# Reading an antibody interface on 5-carboxymethyl-2-hydroxymuconate isomerase

A helical glutamate stood at the centre of this binding site, approached by both chains of the antibody. Around it lay a methionine, a valine and a scattering of prolines. The target was 5-carboxymethyl-2-hydroxymuconate isomerase from Gammaproteobacteria, and the binder was an antibody Fv, the paired variable domains of a heavy and a light chain. All structures and outcomes here were predicted by computation, and none was measured.

Target sequence: MPHFIIEYSEMIATEVQIPALLDAVHAAALSSELFPESHIKTRVIPVKFYRVGGGGHSFIHAQLRMKFGRSDAQKRALSHSVLAAIKNQRWPADVVTVEVVDMDVASYAKYIL

Starting binder: VH: QVQLVQSGAEVKKPGSSVKVSCKASGGSISKFYLSWVRQAPGQGLEWMGWINSFAGTTNYAQKFQGRVIITADESSNTAYMELNSLKSEDTAVYYCAKGANFRGPSGSTLYTLALDIWGQGTMVTVSS VL: DIVLTQTPLSLPVSLGDQASISCRSSQSVVEYGGKSYLHWYLQKPGQSPKLLIYKASNRFSGVPDRFSGSGSGTDFTLKISRVEAEDLGVYFCSQESYNGLITFGAGTKLELK

Folding the sequences together gives this model.
């Protein structure tokens, strides 16, 4: 089901600020009405070792992984909505990117306790 | 081990400005959040703001917004706090302090505003 | 704007006593990963403050195990199991908010009877 993975240059935020980034992405995904909230899995990962271009730049990258079957228009609307949600928080990142990734439904497995 | 050494005591007149320096050693100021905290005589601690020199960002307590400017010079590994339009109630010891860094998953660094290393303090006296 | 209220403001003790200091927050303190972002400092006479406890219950490096912190939400406690002369001074709680702000309690002076 949908997995939203946000990676960020570790020095742009304190640990206590990170829930706001997570919440903004999660809320944008919920507002898209593409997913029941109970299916959305959102997480944030600090990245220590990276290079953006020639160096000296920071980033936020959101990978929006979902099952195959949404239209190109739905995917574009989602990625633009998530991008806007991150930008509105005014993070000091030089580059913010969002991508939608179709997952292989046939190999996806889940267990709920 | 990071150490923070501050500039010396200052005596200022009302209406003037003060600029206190905080030189780091044992680590770069671009690798942690640096806060300024003041303490008026016999009073508690009052956070003024921080700088993240890597990201080029600052954050100020509402009380000081518009009067305080926090800057950093990475080449000298020194942070500065400038307080403008001084009043007698600005008489205090001014501290710089480092936010604690913790090891995160996969060798990442987690940045906090828990102040683990403090400078020795700079007394600023504002009197006519 | 989170206000931290410490009680008592003055705590007279004899050496060897147990001491307990309260910090109450006007709003729930930010929690991430099960840890509240409330910190404790000791300022000995004539010295800069020193970090004792971070994230409510974690002793900072070099802090003796007679210090313990507890609490969540709005109510936090620092305990000293057996007060020693080196423990005398003023104790401050602080919190960091999701928007990167710090506030301090007014302090509790631990002093000899």
């Amino acid at each position: 089901m949908p997995h939203f993975i946000i990676e960020y240059s570790e020095m742009i935020a304190t640990e206590v600020q990170i829930p706001a980034l997570l919440d903004a992405v999660h809320a944008a995904a919920l507002s898209s009405e593409l997913f029941p909230e109970s299916h959305i899995k959102t997480r944030v990962i600090p990245v220590k070792f990276y290079r953006v271009g020639g160096g000296g730049h920071s980033f936020i990258h959101a990978q929006l992984r979902m099952k195959f079957g949404r239209s190109d228009a739905q995917k574009r609307a989602l990625s633009h909505s998530v991008l806007a949600a991150i930008k509105n928080q005014r993070w000091p990142a030089d580059v913010v990117t969002v991508e939608v990734v179709d997952m292989d439904v046939a190999s996806y497995a889940k267990y709920i306790l | 081990q990071v150490q923070l050494v501050q500039s010396g005591a200052e005596v200022k007149k009302p209406g003037s400005s003060v600029k206190v320096s905080c030189k780091a050693s044992g680590g770069s100021i671009s690798k942690f959040y640096l806060s300024w905290v003041r303490q008026a005589p016999g009073q508690g601690l009052e956070w003024m703001g921080w700088i993240n020199s890597f990201a080029g960002t600052t954050n100020y307590a509402q009380k000081f917004q518009g009067r305080v400017i926090i800057t950093a010079d990475e080449s000298s590994n020194t942070a500065y706090m400038e307080l403008n339009s001084l009043k007698s109630e600005d008489t205090a010891v001014y501290y710089c302090a480092k936010g604690a860094n913790f090891r995160g998953p996969s060798g990442s660094t987690l940045y906090t505003l828990a102040l683990d290393i403090w400078g020795q303090g700079t007394m600023v006296t504002v009197s006519s | 704007d989170i206000v931290l209220t410490q009680t008592p403001l003055s705590l007279p003790v004899s050496l060897g006593d147990q001491a307990s200091i309260s910090c109450r927050s006007s709003q729930s303190v930010v929690e991430y990963g099960g840890k509240s972002y409330l910190h404790w400092y000791l300022q000995k006479p004539g010295q800069s403050p020193k970090l004792l406890i971070y994230k409510a219950s974690n002793r900072f490096s070099g802090v003796p195990d007679r210090f313990s912190g507890s609490g969540s939400g709005t109510d936090f406690t620092l305990k000293i199991s057996r007060v020693e002369a080196e423990d005398l001074g003023v104790y401050f709680c602080s919190q960091e908010s999701y928007n990167g702000l710090i506030t301090f309690g007014a302090g509790t002076k631990l002093e000899l009877k």

Residues are numbered sequentially along each chain, not by an antibody numbering scheme. Each mutant was made from, and compared with, the best design up to that point, called the parent.

In the starting model, the heavy chain covered the target from Glu10 to Glu15 and reached out to Pro46, Lys48 and Pro92. The light chain met target Glu15, Val16 and Pro19. The central glutamate, Glu15, formed a salt bridge with light-chain Lys55 and hydrogen bonds with light-chain Tyr37 and the backbone of heavy-chain Tyr111.

## 1. Heavy-chain Y33W

Y33W, in CDR-H1, was flagged as probably binding more tightly than the parent. Tyr33 had rested against target Ala13 and Thr14 and hydrogen-bonded to their backbone. Tryptophan gave up that bonding but spread across the whole stretch from Met11 to Thr14, and heavy-chain Thr112 came into contact with target Glu15.

The larger ring system probably buried enough additional surface to outweigh the lost polar interactions. A hydrogen bond at an interface replaces one to water, so its net value can be small. Y33W was carried forward.

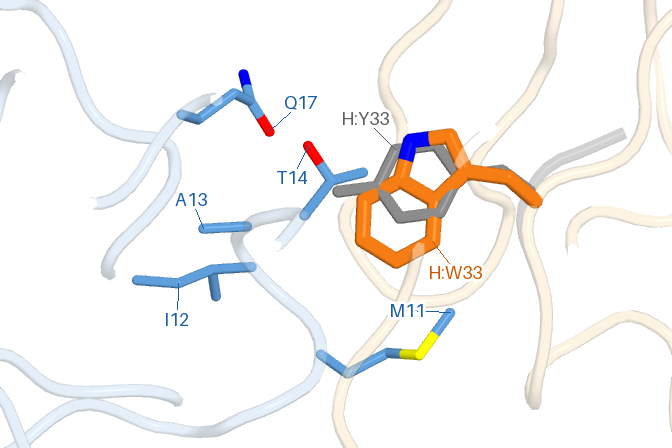
Heavy-chain Y33W beside target Met11, Ile12, Ala13, Thr14 and Gln17, with the old side chain in gray, the new one in orange and target residues in blue. Throughout, dashed lines are the polar contacts of just the one model drawn; the description keeps to bonds found in a majority of the models.

## 2. Light-chain Y37F

With Y37F, in CDR-L1, affinity was expected to hold steady. Removing the tyrosine hydroxyl removed its hydrogen bond to target Glu15, while the ring stayed against Glu15 and Val16. The contact between heavy-chain Thr112 and Glu15 also lapsed.

The hydroxyl apparently added little, perhaps because the glutamate still had light-chain Lys55 as a charged partner. The parent kept Tyr37.

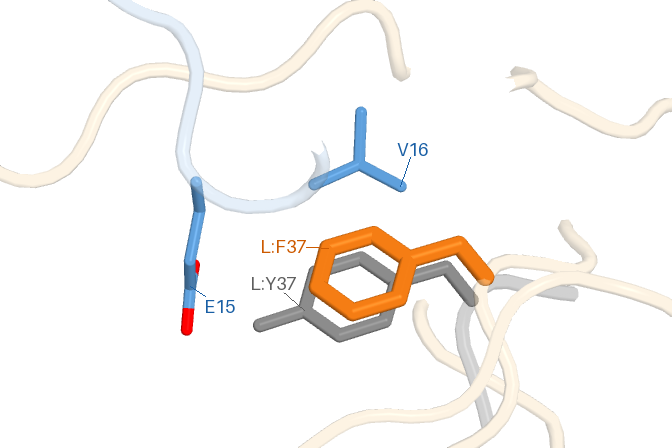
Light-chain Y37F beside target Glu15 and Val16.

## 3. Heavy-chain Y111H

The Y111H mutant, in CDR-H3, was predicted to bind the target better. Tyr111 had hydrogen-bonded to target Glu10 and lain against Glu10, Met11 and Thr14. The smaller histidine retained only the Met11 contact and the backbone-to-backbone hydrogen bond with Glu15. Nearby, heavy-chain Thr109, already bonded to Glu10 through backbone, gained a further hydrogen bond to it.

Position 111 itself therefore touched less of the target, yet the design improved. One reading is that the smaller ring let the loop settle so that Thr109 could take over at Glu10. Y111H joined Y33W in the parent.

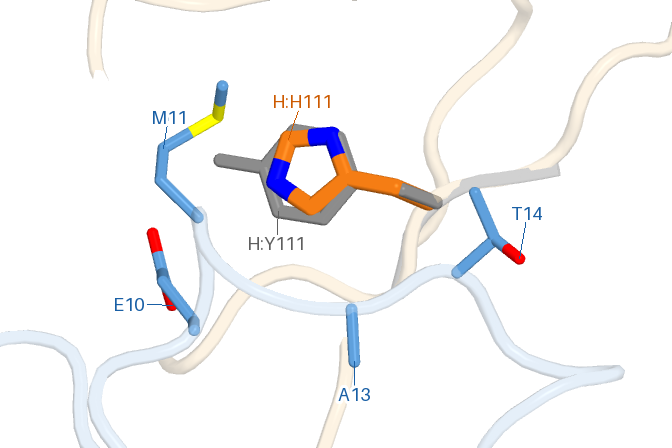
Heavy-chain Y111H beside target Glu10, Met11, Ala13 and Thr14.

## 4. Heavy-chain T112V

In the model, the T112V mutant engaged the target about as strongly as the parent did. Valine has nearly the shape of threonine, with a methyl group in place of the hydroxyl, and both residues leaned on target Glu15 from CDR-H3. Thr112 had made no hydrogen bond to the target, so the swap probably preserved what little the position supplied. The change was not kept.

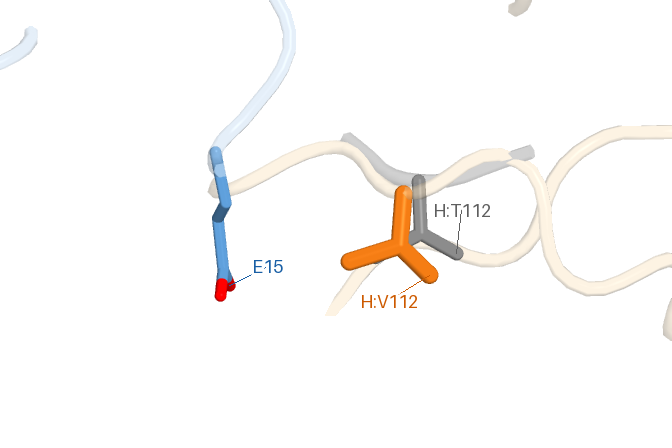
Heavy-chain T112V beside target Glu15.

## 5. Heavy-chain G107D

G107D, in CDR-H3, came out as probably indistinguishable from the parent in binding. Gly107 had only grazed target Lys48, and aspartate did the same. An acid near a lysine might suggest a salt bridge, but none formed. The carboxylate presumably remained in water, too far away to help, and the parent kept its glycine.

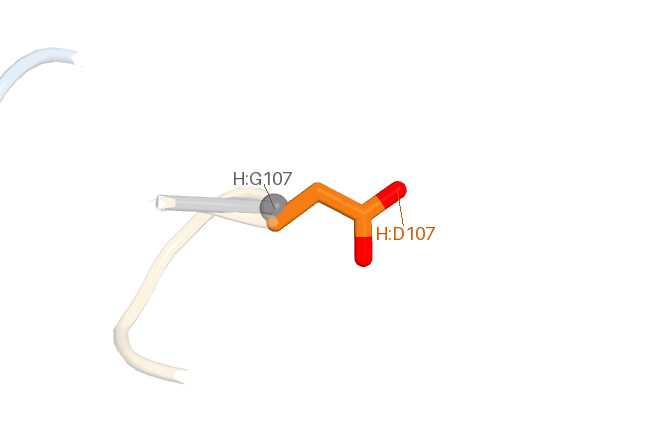
Heavy-chain G107D, with no target residue near enough to be drawn.

## 6. Heavy-chain F54L

With F54L, in CDR-H2, affinity was expected to fall. Phe54 had spanned target Met11 and Ser58, whereas leucine reached only Met11. Leucine is also hydrophobic, but it is shorter and lacks the flat aromatic face that sits well against methionine. The loss of reach and of that face probably explained the decline, and Phe54 stayed.

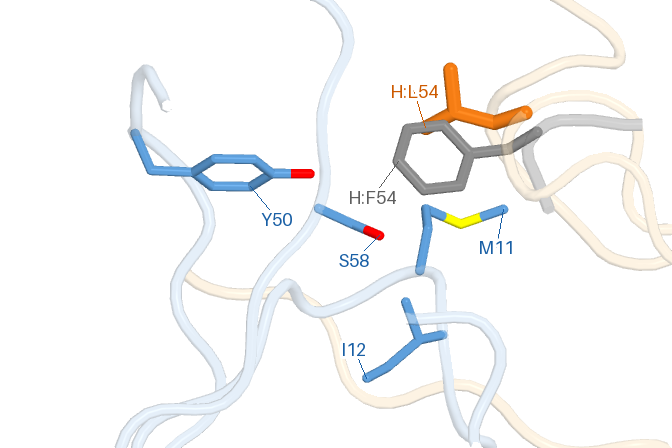
Heavy-chain F54L beside target Met11, Ile12, Tyr50 and Ser58.

## 7. Heavy-chain F54M

The F54M mutant was predicted to bind the target worse. Like leucine, methionine held on to target Met11 and lost Ser58. Its longer, flexible chain did not substitute for a rigid ring, and fixing such a chain in place costs entropy. This suggested that the position needed shape as well as hydrophobicity. The parent was unchanged.

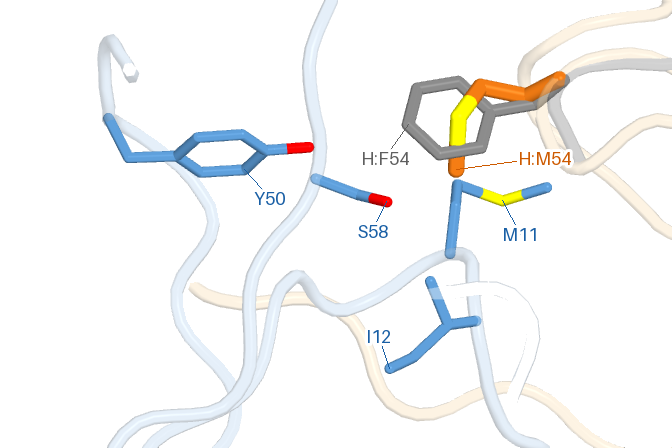
Heavy-chain F54M beside target Met11, Ile12, Tyr50 and Ser58.

## 8. Heavy-chain G107N

The G107N mutant was modelled as engaging the target about as strongly as the parent did. Asparagine, like glycine and aspartate, remained at the fringe of target Lys48. With a charged and a neutral side chain both making no difference, this position seemed to lie outside the working interface. Gly107 was retained.

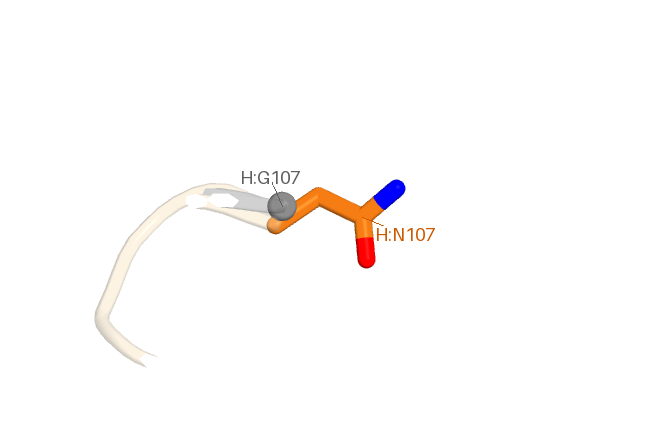
Heavy-chain G107N, with no target residue close enough to appear.

## 9. Heavy-chain S108L

S108L, in CDR-H3, was flagged as probably binding more loosely than the parent. Leucine touched target Pro46, just as serine had, but its neighbours suffered. Heavy-chain Pro105 lost its own contact with Pro46, and heavy-chain Thr109 lost its hydrogen bonding to target Glu10, including that through backbone.

A leucine against a proline looks reasonable in isolation. Here the extra bulk probably displaced the loop and broke interactions on either side. The parent kept Ser108.

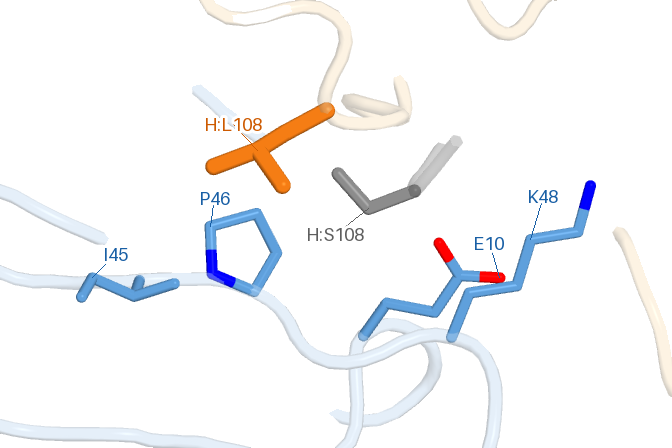
Heavy-chain S108L beside target Glu10, Ile45, Pro46 and Lys48.

## 10. Heavy-chain S30D

With S30D, in CDR-H1, the computed affinity stayed about level. Serine and aspartate both made only glancing contact with target Met11. The new charge found no partner and probably stayed exposed to solvent, where it neither helped nor hurt. The change was not adopted.

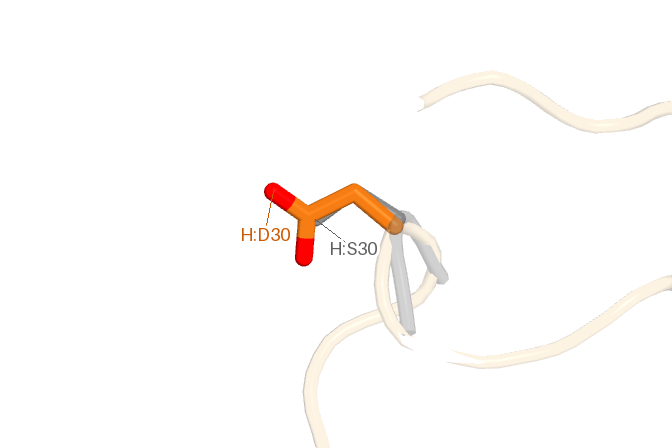
Heavy-chain S30D, with no target residue within drawing distance.

## 11. Light-chain E96V

The E96V mutant, in CDR-L3, was predicted to bind the target about as well as the parent. Both side chains rested on target Val16. Elsewhere, heavy-chain His111 gained contact and a hydrogen bond with target Glu10, while heavy-chain Leu110 and Thr112 drew away from target Glu15.

Valine might seem the more natural partner for Val16, but glutamate can also offer a nonpolar surface through its methylene groups. The gains and losses in the heavy chain may have cancelled. Glu96 remained.

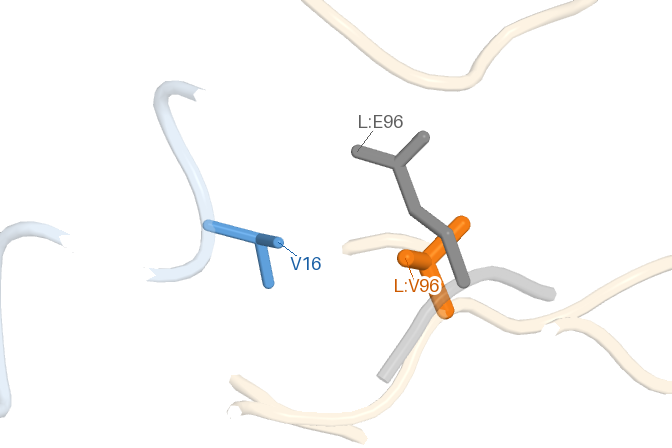
Light-chain E96V beside target Val16.

## 12. Heavy-chain F54I

In the model, the F54I mutant engaged the target far less strongly than the parent did. Isoleucine kept target Met11 and lost Ser58, as leucine and methionine had, so the contacts alone did not explain the much larger drop. Isoleucine branches right beside the backbone, which may have strained CDR-H2 on top of the loss of the ring. Phe54 again stayed.

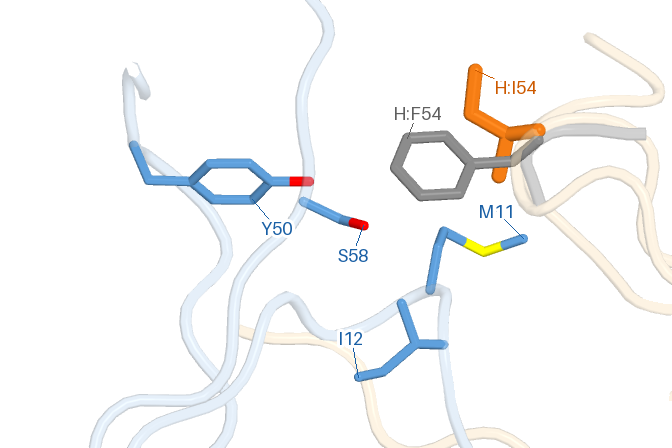
Heavy-chain F54I beside target Met11, Ile12, Tyr50 and Ser58.

## 13. Light-chain E31Y

E31Y, in CDR-L1, was flagged as a probably tighter binder than the parent. Glu31 had made no lasting contact with the target, whereas tyrosine settled against target Val16 and Pro19. Light-chain Val30 gave up its contact with Val16, and heavy-chain Thr112 its contact with target Glu15.

Aromatic rings lie well against proline and valine, so the gain probably came from covering this nonpolar patch. Removing a negative charge near target Glu15 and Asp23 may also have helped. E31Y was carried forward.

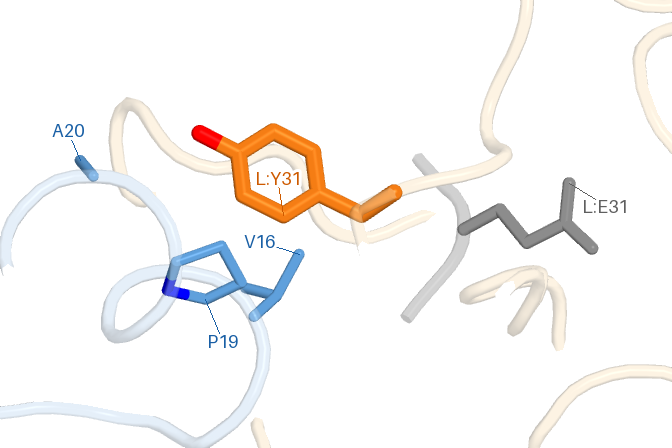
Light-chain E31Y beside target Val16, Pro19 and Ala20.

## 14. Light-chain Y37F

Y37F, now made in a parent that also carried heavy-chain Y111H and light-chain E31Y, was again expected to leave affinity steady. The hydrogen bond to target Glu15 disappeared, and the ring kept its place against Glu15 and Val16. The same result in a different background strengthened the inference that the hydroxyl was dispensable. With nothing gained, Tyr37 was retained.

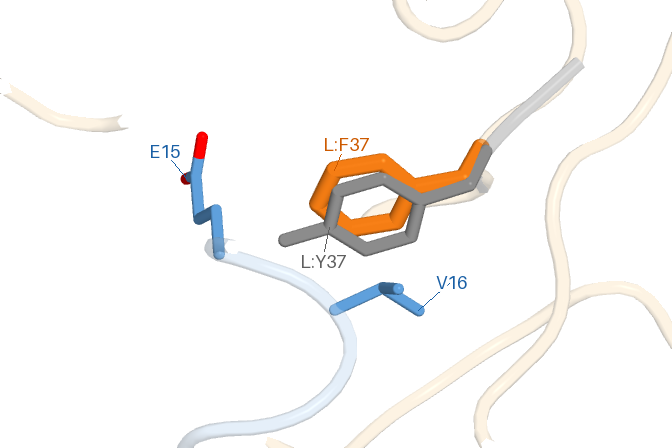
Light-chain Y37F in the updated parent, beside target Glu15 and Val16.

## 15. Heavy-chain T57H

The T57H mutant, in CDR-H2, was predicted to bind the target worse. Threonine had sat snugly against target Pro92, but histidine only brushed it. The bigger side chain thus made less contact, probably because it had to turn away from a space that suited the compact threonine. The parent kept Thr57.

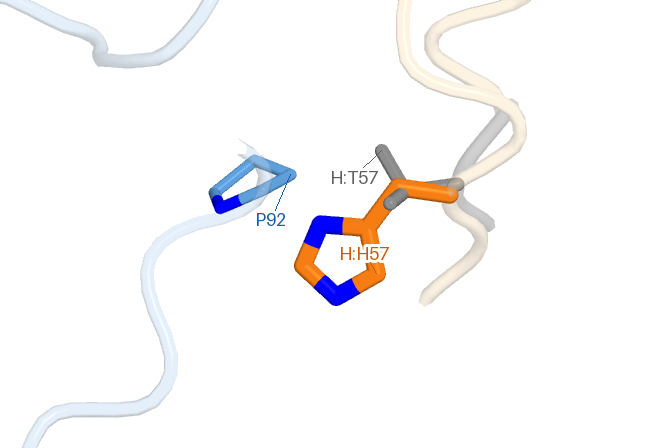
Heavy-chain T57H beside target Pro92.

## 16. Light-chain Y98S

The Y98S mutant, in CDR-L3, was computed to engage the target about as strongly as the parent did. Tyrosine had only skimmed target Val16 and Gln17, and serine was similarly marginal. Losing a whole ring apparently cost little because that ring had covered little of the target. The change was not kept.

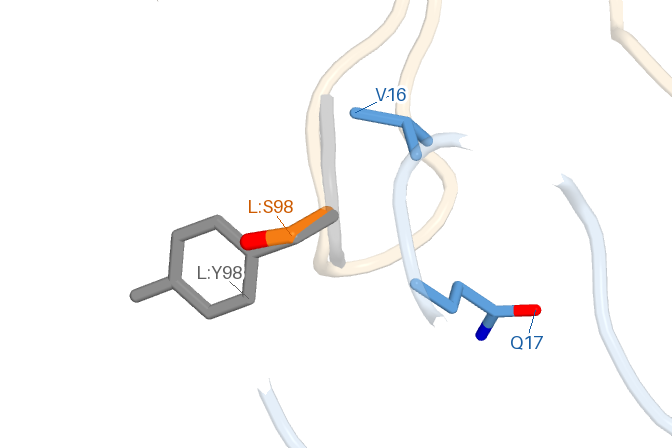
Light-chain Y98S beside target Val16 and Gln17.

## The final design

The best design combined heavy-chain Y33W/Y111H with light-chain E31Y. It was predicted to bind far better than the starting antibody, and its interface was modelled with confidence.

Final binder: VH: QVQLVQSGAEVKKPGSSVKVSCKASGGSISKFWLSWVRQAPGQGLEWMGWINSFAGTTNYAQKFQGRVIITADESSNTAYMELNSLKSEDTAVYYCAKGANFRGPSGSTLHTLALDIWGQGTMVTVSS VL: DIVLTQTPLSLPVSLGDQASISCRSSQSVVYYGGKSYLHWYLQKPGQSPKLLIYKASNRFSGVPDRFSGSGSGTDFTLKISRVEAEDLGVYFCSQESYNGLITFGAGTKLELK

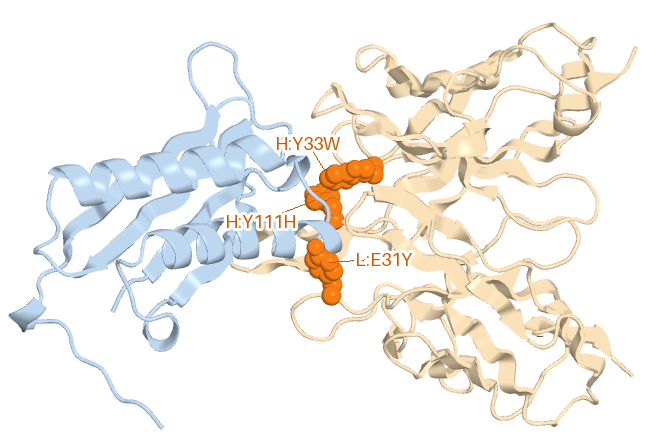
The final complex, with the target in pale blue, the binder in pale orange and the side chains that differ from the start as orange spheres.

## What this target wants from a binder

The predictions favored aromatic rings where they could lie directly on the target's nonpolar surfaces. Heavy-chain Trp33 covered target Met11 through Thr14, heavy-chain Phe54 bridged target Met11, His57 and Ser58, and light-chain Tyr31 covered target Val16 and Pro19.

Within CDR-H3, they favored modest side chains that left the loop's hydrogen bonds in place: heavy-chain Ser108 against target Pro46, and His111 against target Glu10 and Met11, with Thr109 bonded to target Glu10 and Lys48. A compact threonine at heavy-chain 57 suited target Pro92. The salt bridge from light-chain Lys55 to target Glu15 and the hydrogen bond from heavy-chain Asn52 to the target Met11 backbone persisted, although neither binder residue was varied.

The changes tried at heavy-chain 30, 107 and 112 and light-chain 37, 96 and 98 made little predicted difference, including acids added at the rim. The changes the predictions advised against were bulkier residues at heavy-chain 57 and 108 and aliphatic replacements for heavy-chain Phe54, above all the branched isoleucine.